The target is a glutamine amidotransferase domain-containing protein from Chloroflexota. The site is a largely helical surface with an adjoining loop, where a nonpolar patch lies among charged side chains.

Target sequence: MRLGILNACSPADEAEFGTEEFTTFQAFFALAEHNFVLTEYRITEGHFPATPHECDGYLITGSPKGVYDDEPWIKPLEAFINRCYEAQQKLVGICFGHQMLAHALGGRTEKSDKGWGIGLRQFEILEQRPWMNPPLEKGALYFAHQDQVMQLPPNAQLLAGDSFCPNTMFTMGNQVLGVQGHPEFTRSYMGAIVELLRPYMDETTTQEGLASLEQGAADNKVMAQWIVNFLQAD

Starting minibinder, 86 residues: LSVEDLKGLTRFQRFAIMILLKAIEHGQSVEIVRERARHLAKAVRDEGESEATDRAVRVLSEIYEMFASGEESNMEIFERLYNYLR

All structures and binding outcomes described here were predicted by computation, not measured.

The starting binder met the target with two helices. From helix 1, Arg11 paired with target Glu20, while Phe12, Phe15 and Ile19 gathered around target Ala192. Helix 2 faced more polar ground, including target Arg187, Ser188, Glu195, Arg198 and Glu214. Each variant was made from the best design so far, called the parent sequence, and replaced it only by outperforming it.

## Variant 1: Asp46

Mutating aspartate 46 to glutamate, in helix 2, was predicted to destabilize the complex. Asp46 had formed a salt bridge with target Arg187 and rested against target Ser188. Glutamate kept the bridge, but the Ser188 contact passed to binder Ala43. The charge was unchanged, so the extra methylene probably fitted less well.

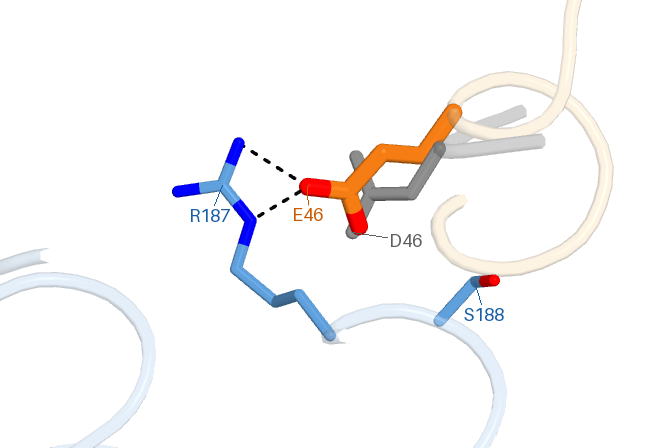
Aspartate 46 to glutamate, with the old side chain in gray, the new one in orange, and target Arg187 and Ser188 in blue. These views use one predicted model apiece and draw its polar contacts as dashes; the discussion ignores those that don't recur across predictions.

## Variant 2: Phe15 and Asp46

Phenylalanine 15 to alanine, with aspartate 46 to threonine, was predicted to be severely damaging. Phe15 had bridged both segments of the site, touching target Phe17, Gly18, Tyr189, Ala192, Ile193 and Leu196. The variant could not be placed reliably on the target. Loss of the ring is a plausible cause, although the charge facing target Arg187 disappeared too.

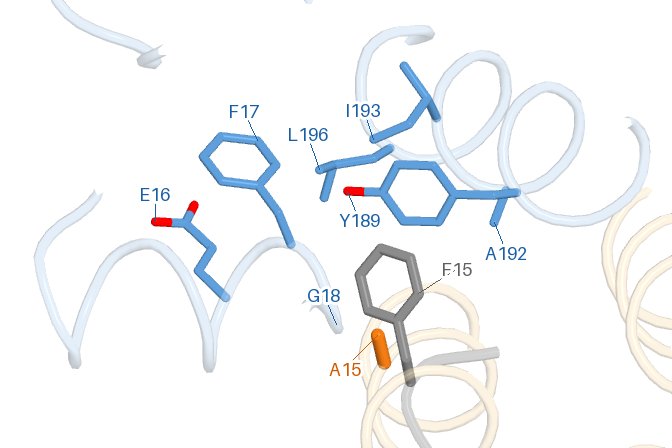
Phenylalanine 15 to alanine, among target Phe17, Tyr189, Ala192, Ile193 and Leu196.

## Variant 3: Glu35

The predicted effect of glutamate 35 to tryptophan, in helix 2, was strongly negative. Although close to the like-charged target Glu203, glutamate had made a salt bridge to target Arg198 and a hydrogen bond to target Gln207. Tryptophan found no lasting partner, and binder His39 lost its hydrogen bond to target Glu195. Aromatic bulk apparently could not replace these polar interactions.

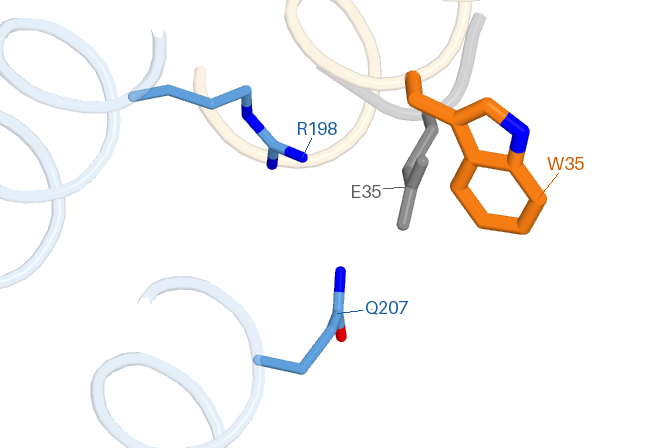
Glutamate 35 to tryptophan, beside target Arg198 and Gln207.

## Variant 4: Phe15 and Glu47

A variant combining phenylalanine 15 to isoleucine with glutamate 47 to aspartate greatly underperformed in silico. No dependable binding arrangement emerged. Glu47, in helix 2, had only grazed target Ser188, so suspicion fell on replacing the broad ring of Phe15 with a smaller, branched group, but this pair could not separate the two effects.

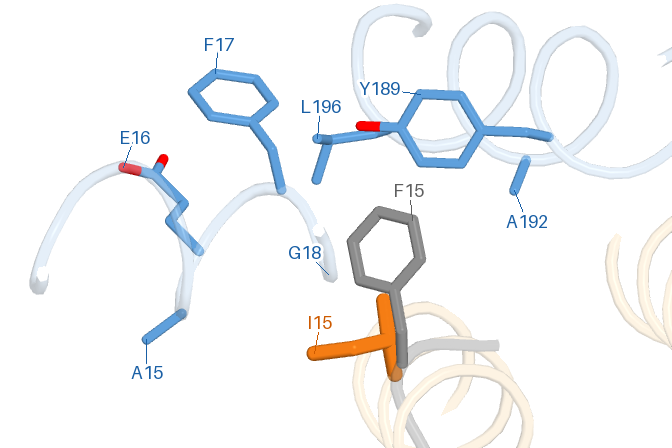
Phenylalanine 15 to isoleucine, near target Phe17, Tyr189, Ala192 and Leu196.

## Variant 5: Arg11 and His39

Together, arginine 11 to tyrosine and histidine 39 to leucine were predicted to destabilize the complex sharply. Arg11 had formed a salt bridge with Glu20 in the target loop, and His39, in helix 2, had hydrogen-bonded to target Glu195 and Arg198. Tyrosine lacks the charge and leucine the polar atoms, which may explain why the binder's position became uncertain.

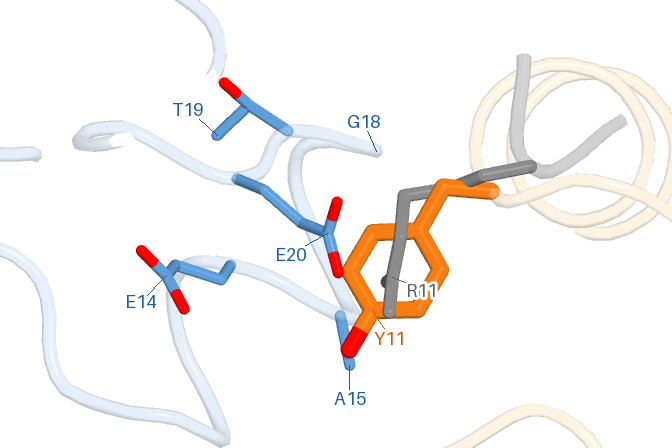
Arginine 11 to tyrosine, alongside target Gly18, Thr19 and Glu20.

## Variant 6: Glu25

Glutamate 25 to arginine, in helix 1, was predicted to be advantageous and entered the parent sequence. Neither side chain touched the target consistently, so direct contacts did not explain the gain. A more favorable overall charge was one possibility.

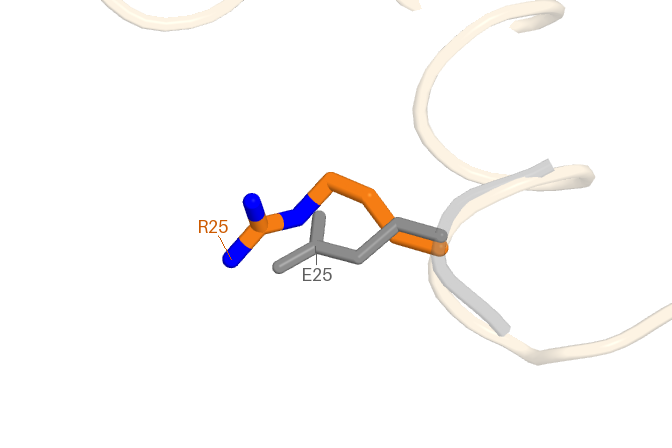
Glutamate 25 to arginine, with no target residue near enough to be drawn.

## Variant 7: His39 and Lys42

Histidine 39 to threonine plus lysine 42 to arginine, both in helix 2, had a large negative predicted effect. Threonine still reached target Glu195 and Leu210 but made no hydrogen bond to target Arg198. Lys42 had formed a salt bridge with target Glu214, which arginine scarcely contacted despite carrying the same charge. Either mutation could have been responsible.

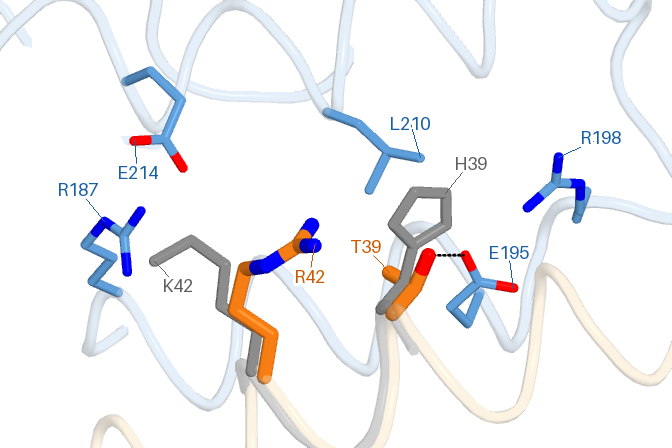
Histidine 39 to threonine and lysine 42 to arginine, with target Arg187, Glu195, Arg198, Leu210 and Glu214.

## Variant 8: Phe15 and Asp46

Changing phenylalanine 15 to histidine and aspartate 46 to glutamine was predicted to be highly damaging. The modelled complex was too uncertain to reveal new contacts. Histidine keeps a ring, but a smaller, polar one that presumably suited target Ala192, Ile193 and Leu196 poorly. Neutral glutamine also could not preserve the salt bridge to target Arg187.

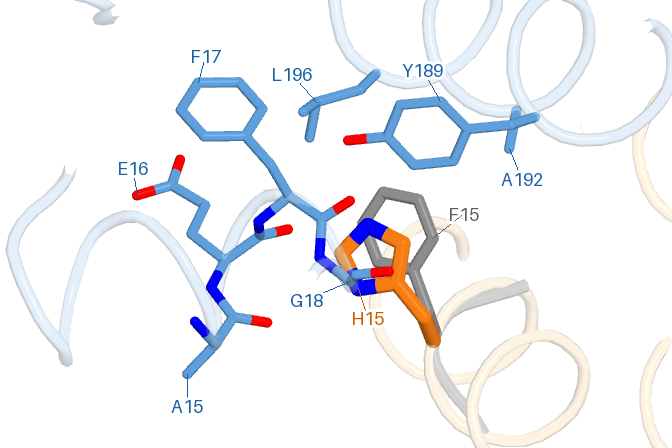
Phenylalanine 15 to histidine, facing target Phe17, Tyr189, Ala192 and Leu196.

## Variant 9: Phe12

With phenylalanine 12 to tyrosine, in helix 1, the binder underperformed by a wide margin in silico. Tyrosine added a hydrogen bond to the backbone of target Ser188 but gave up contact with target Tyr189. Binder Phe15 also parted from target Ile193, Ala43 from target Gly191, and His39 lost its bond to target Arg198. Accommodating one hydroxyl seems to have disturbed the surrounding fit.

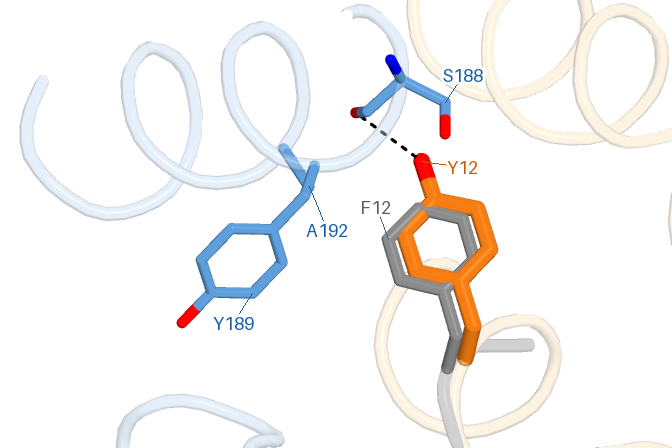
Phenylalanine 12 to tyrosine, against target Ser188, Tyr189 and Ala192.

## Variant 10: Leu40

Leucine 40 to methionine, in helix 2, had a negative predicted effect. The longer side chain kept leucine's contact with target Glu195 and added target Ala192, while binder Arg11 and Phe15 also gained contacts. However, binder His39 lost its packing against target Glu195 and Leu210 and its hydrogen bond to target Arg198. The rearrangement may have cost more than it brought.

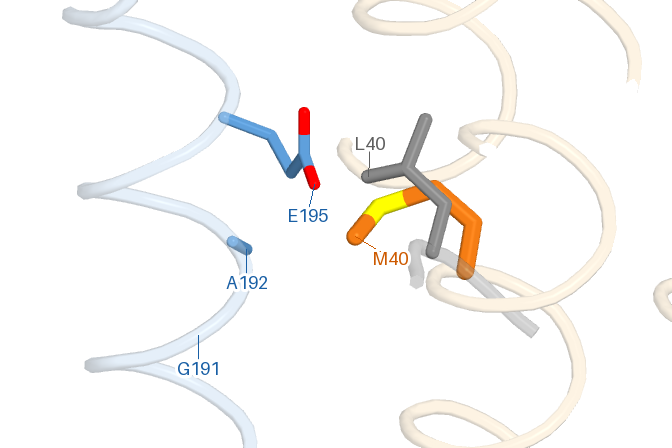
Leucine 40 to methionine, near target Gly191, Ala192 and Glu195.

## Variant 11: Arg36 and Ala43

Arginine 36 to lysine and alanine 43 to serine, both in helix 2, were predicted to be tolerated without benefit, so the parent sequence stayed. Lysine preserved the salt bridge and backbone hydrogen bond to target Glu195 and no longer lay against target Arg198. Serine exchanged alanine's contact with target Gly191 for packing and a hydrogen bond at target Ser188. The mutations may have been individually neutral or may have offset each other.

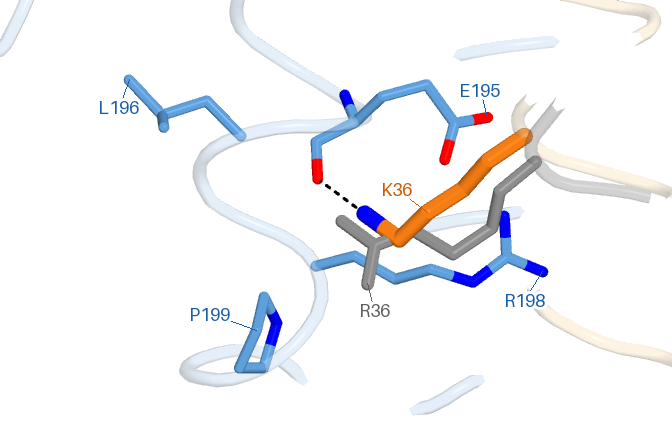
Arginine 36 to lysine, with target Glu195, Leu196, Arg198 and Pro199.

## Variant 12: Phe15

On its own, phenylalanine 15 to isoleucine was predicted to destabilize the complex greatly. Again no reliable placement emerged, showing that this mutation sufficed without the change at binder position 47. Hydrophobicity alone seemed inadequate: spanning from target Phe17 to Leu196 probably required the large, flat ring.

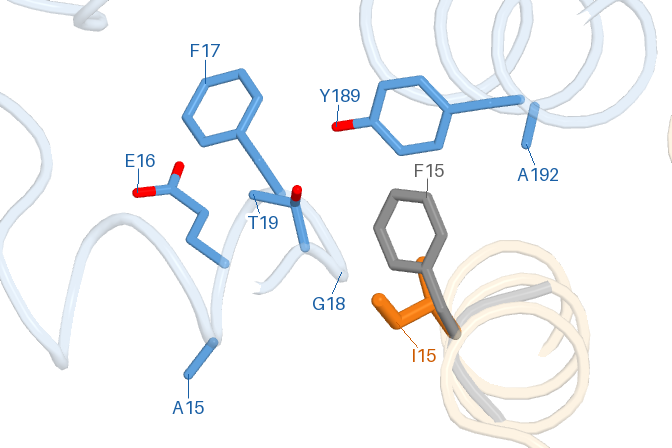
Phenylalanine 15 to isoleucine, overlaid on the earlier design's pose, with target Phe17, Gly18, Tyr189 and Ala192.

## Variant 13: Arg11 and His39

The pairing of arginine 11 to lysine with histidine 39 to lysine underperformed heavily in silico. Lys11 retained the salt bridge to target Glu20. Lys39 still lay against target Glu195 and Leu210 but made neither of histidine's hydrogen bonds. This pointed toward position 39, though the mutations were not tested separately.

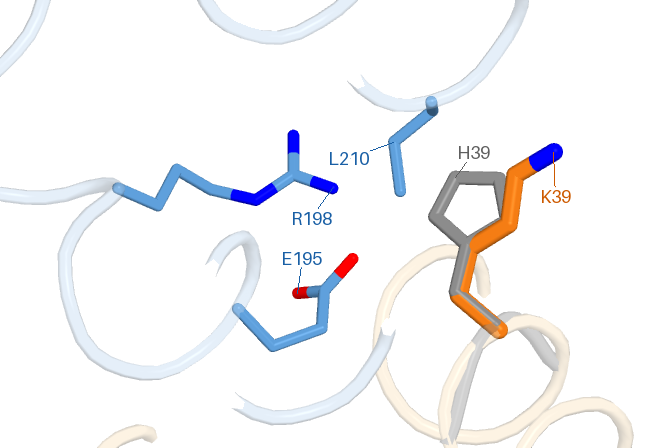
Histidine 39 to lysine, beside target Glu195, Arg198 and Leu210.

## Variant 14: Ile19

Isoleucine 19 to asparagine, in helix 1, was predicted to be very damaging. Isoleucine had nestled against target Ala192, Glu195 and Leu196, whereas the variant had no well-defined bound position. Burying an amide without hydrogen-bond partners is costly, a likely problem on this mostly nonpolar patch.

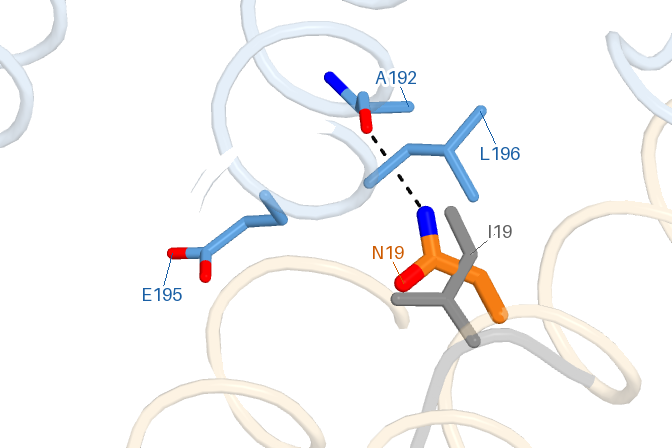
Isoleucine 19 to asparagine, among target Ala192, Glu195 and Leu196.

## Variant 15: Lys42

For lysine 42 to glutamate, the predicted effect was strongly negative. The reversal removed a positive charge from beside target Arg187, but turned the salt bridge with target Glu214 into a meeting of two acids. Binder Phe15 and Ala43 also lost contact with target Ile193 and Gly191, respectively. The new repulsion plausibly unsettled both helices.

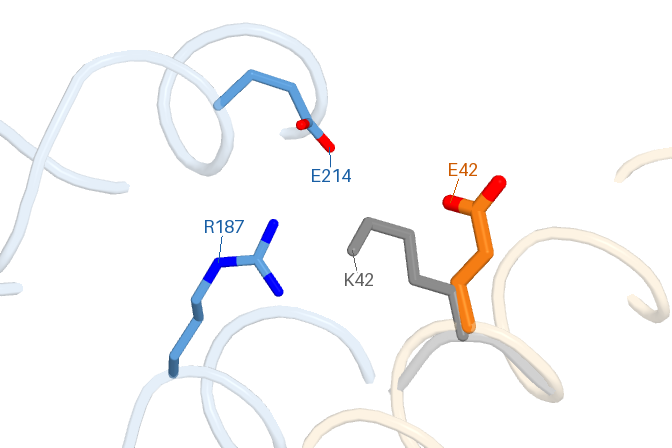
Lysine 42 to glutamate, with target Arg187 and Glu214.

## Variant 16: Ala43

Alanine 43 to leucine was predicted to stabilize the complex and joined Arg25 in the parent sequence. Alanine had touched only target Gly191. Leucine also covered target Ala192 and made a backbone hydrogen bond with target Ser188. Such small target residues probably left room for a larger nonpolar group.

Elsewhere, binder Arg11 gained packing on target Gly18 and Thr19, as did Phe15 on target Tyr189. Binder His39 lost its links to target Arg198 and Leu210, and Lys42 its bridge to target Glu214, suggesting that these were dispensable here.

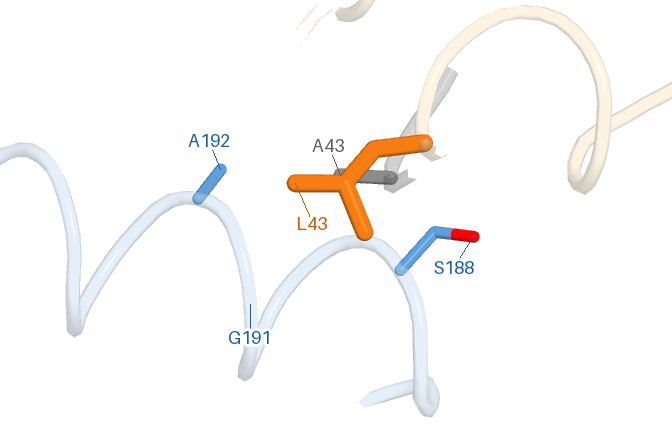
Alanine 43 to leucine, against target Ser188, Gly191 and Ala192.

## Variant 17: Arg11 and Met18

Arginine 11 to serine with methionine 18 to asparagine, both in helix 1, was predicted to do severe damage. Serine hydrogen-bonded to target Glu20 but lost arginine's salt bridge and its packing along the loop. Asparagine abandoned methionine's contact with target Glu16, and binder Arg36 lost packing too. Both shorter side chains likely lacked reach, though their shares of the effect were unresolved.

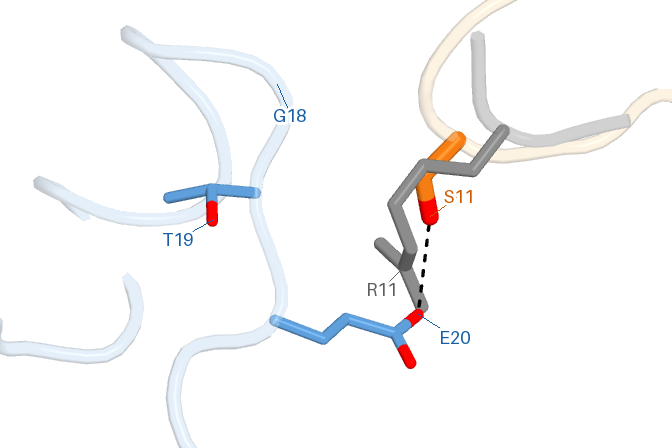
Arginine 11 to serine, next to target Gly18, Thr19 and Glu20.

## Variant 18: Gln28 and Arg36

Glutamine 28 to methionine with arginine 36 to threonine outperformed the parent sequence in silico, and both were kept. Gln28, in a binder loop, had lacked a steady partner, whereas methionine settled on target Pro199. Thr36 gave up the salt bridge to target Glu195 but still touched and hydrogen-bonded to it, without placing a positive charge beside target Arg198.

Binder His26 newly engaged target Pro199 and Tyr200, while Phe12 lost target Tyr189. Wider packing, reduced repulsion or both could have produced the gain.

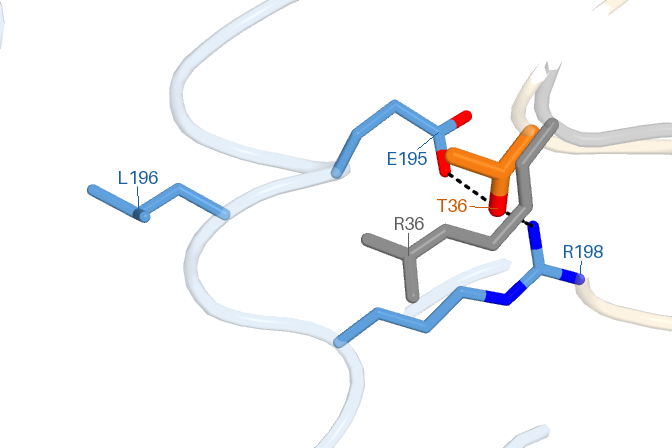
Arginine 36 to threonine, near target Glu195, Leu196 and Arg198.

## The resulting design

Variant 18 was the overall best and far outperformed the starting design in silico, with a confidently predicted interface. It carried glutamate 25 to arginine, glutamine 28 to methionine, arginine 36 to threonine and alanine 43 to leucine.

Final sequence: LSVEDLKGLTRFQRFAIMILLKAIRHGMSVEIVRETARHLAKLVRDEGESEATDRAVRVLSEIYEMFASGEESNMEIFERLYNYLR

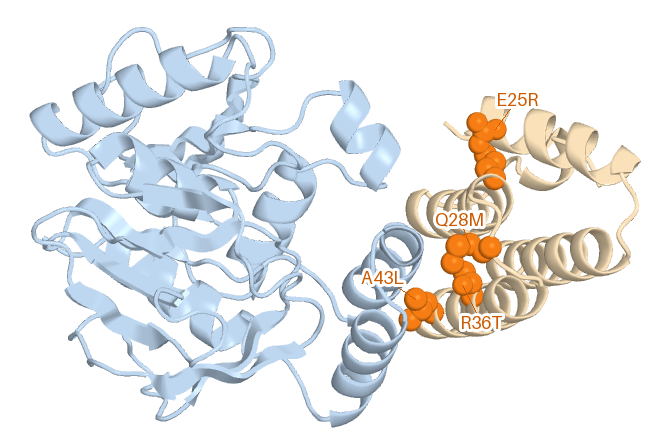
The whole final complex, with the target in pale blue, the binder in pale orange and side chains that differ from the start as orange spheres.

## What this target wants from a binder

The predictions favored a nonpolar center around target Ala192, supplied by phenylalanine at binder positions 12 and 15, isoleucine at 19, and leucine at 40 and 43. Around it they favored matched polar partners: binder Arg11 for target Glu20, Glu35 for target Arg198, and His39 for target Glu195, although positions 11 and 39 were only changed alongside other mutations. Binder Met28 on target Pro199 and neutral Thr36 near target Arg198 were favored as a pair, and binder Arg25 without an evident contact.

The predictions argued against shrinking binder Phe15, adding polarity at 12 or 19, putting a bulky aromatic at 35, or placing an acid at 42 opposite target Glu214. Even modest lengthening at binder positions 40 and 46 was disfavored, whereas added nonpolar bulk was favored at 43, opposite the target's small Gly191 and Ala192.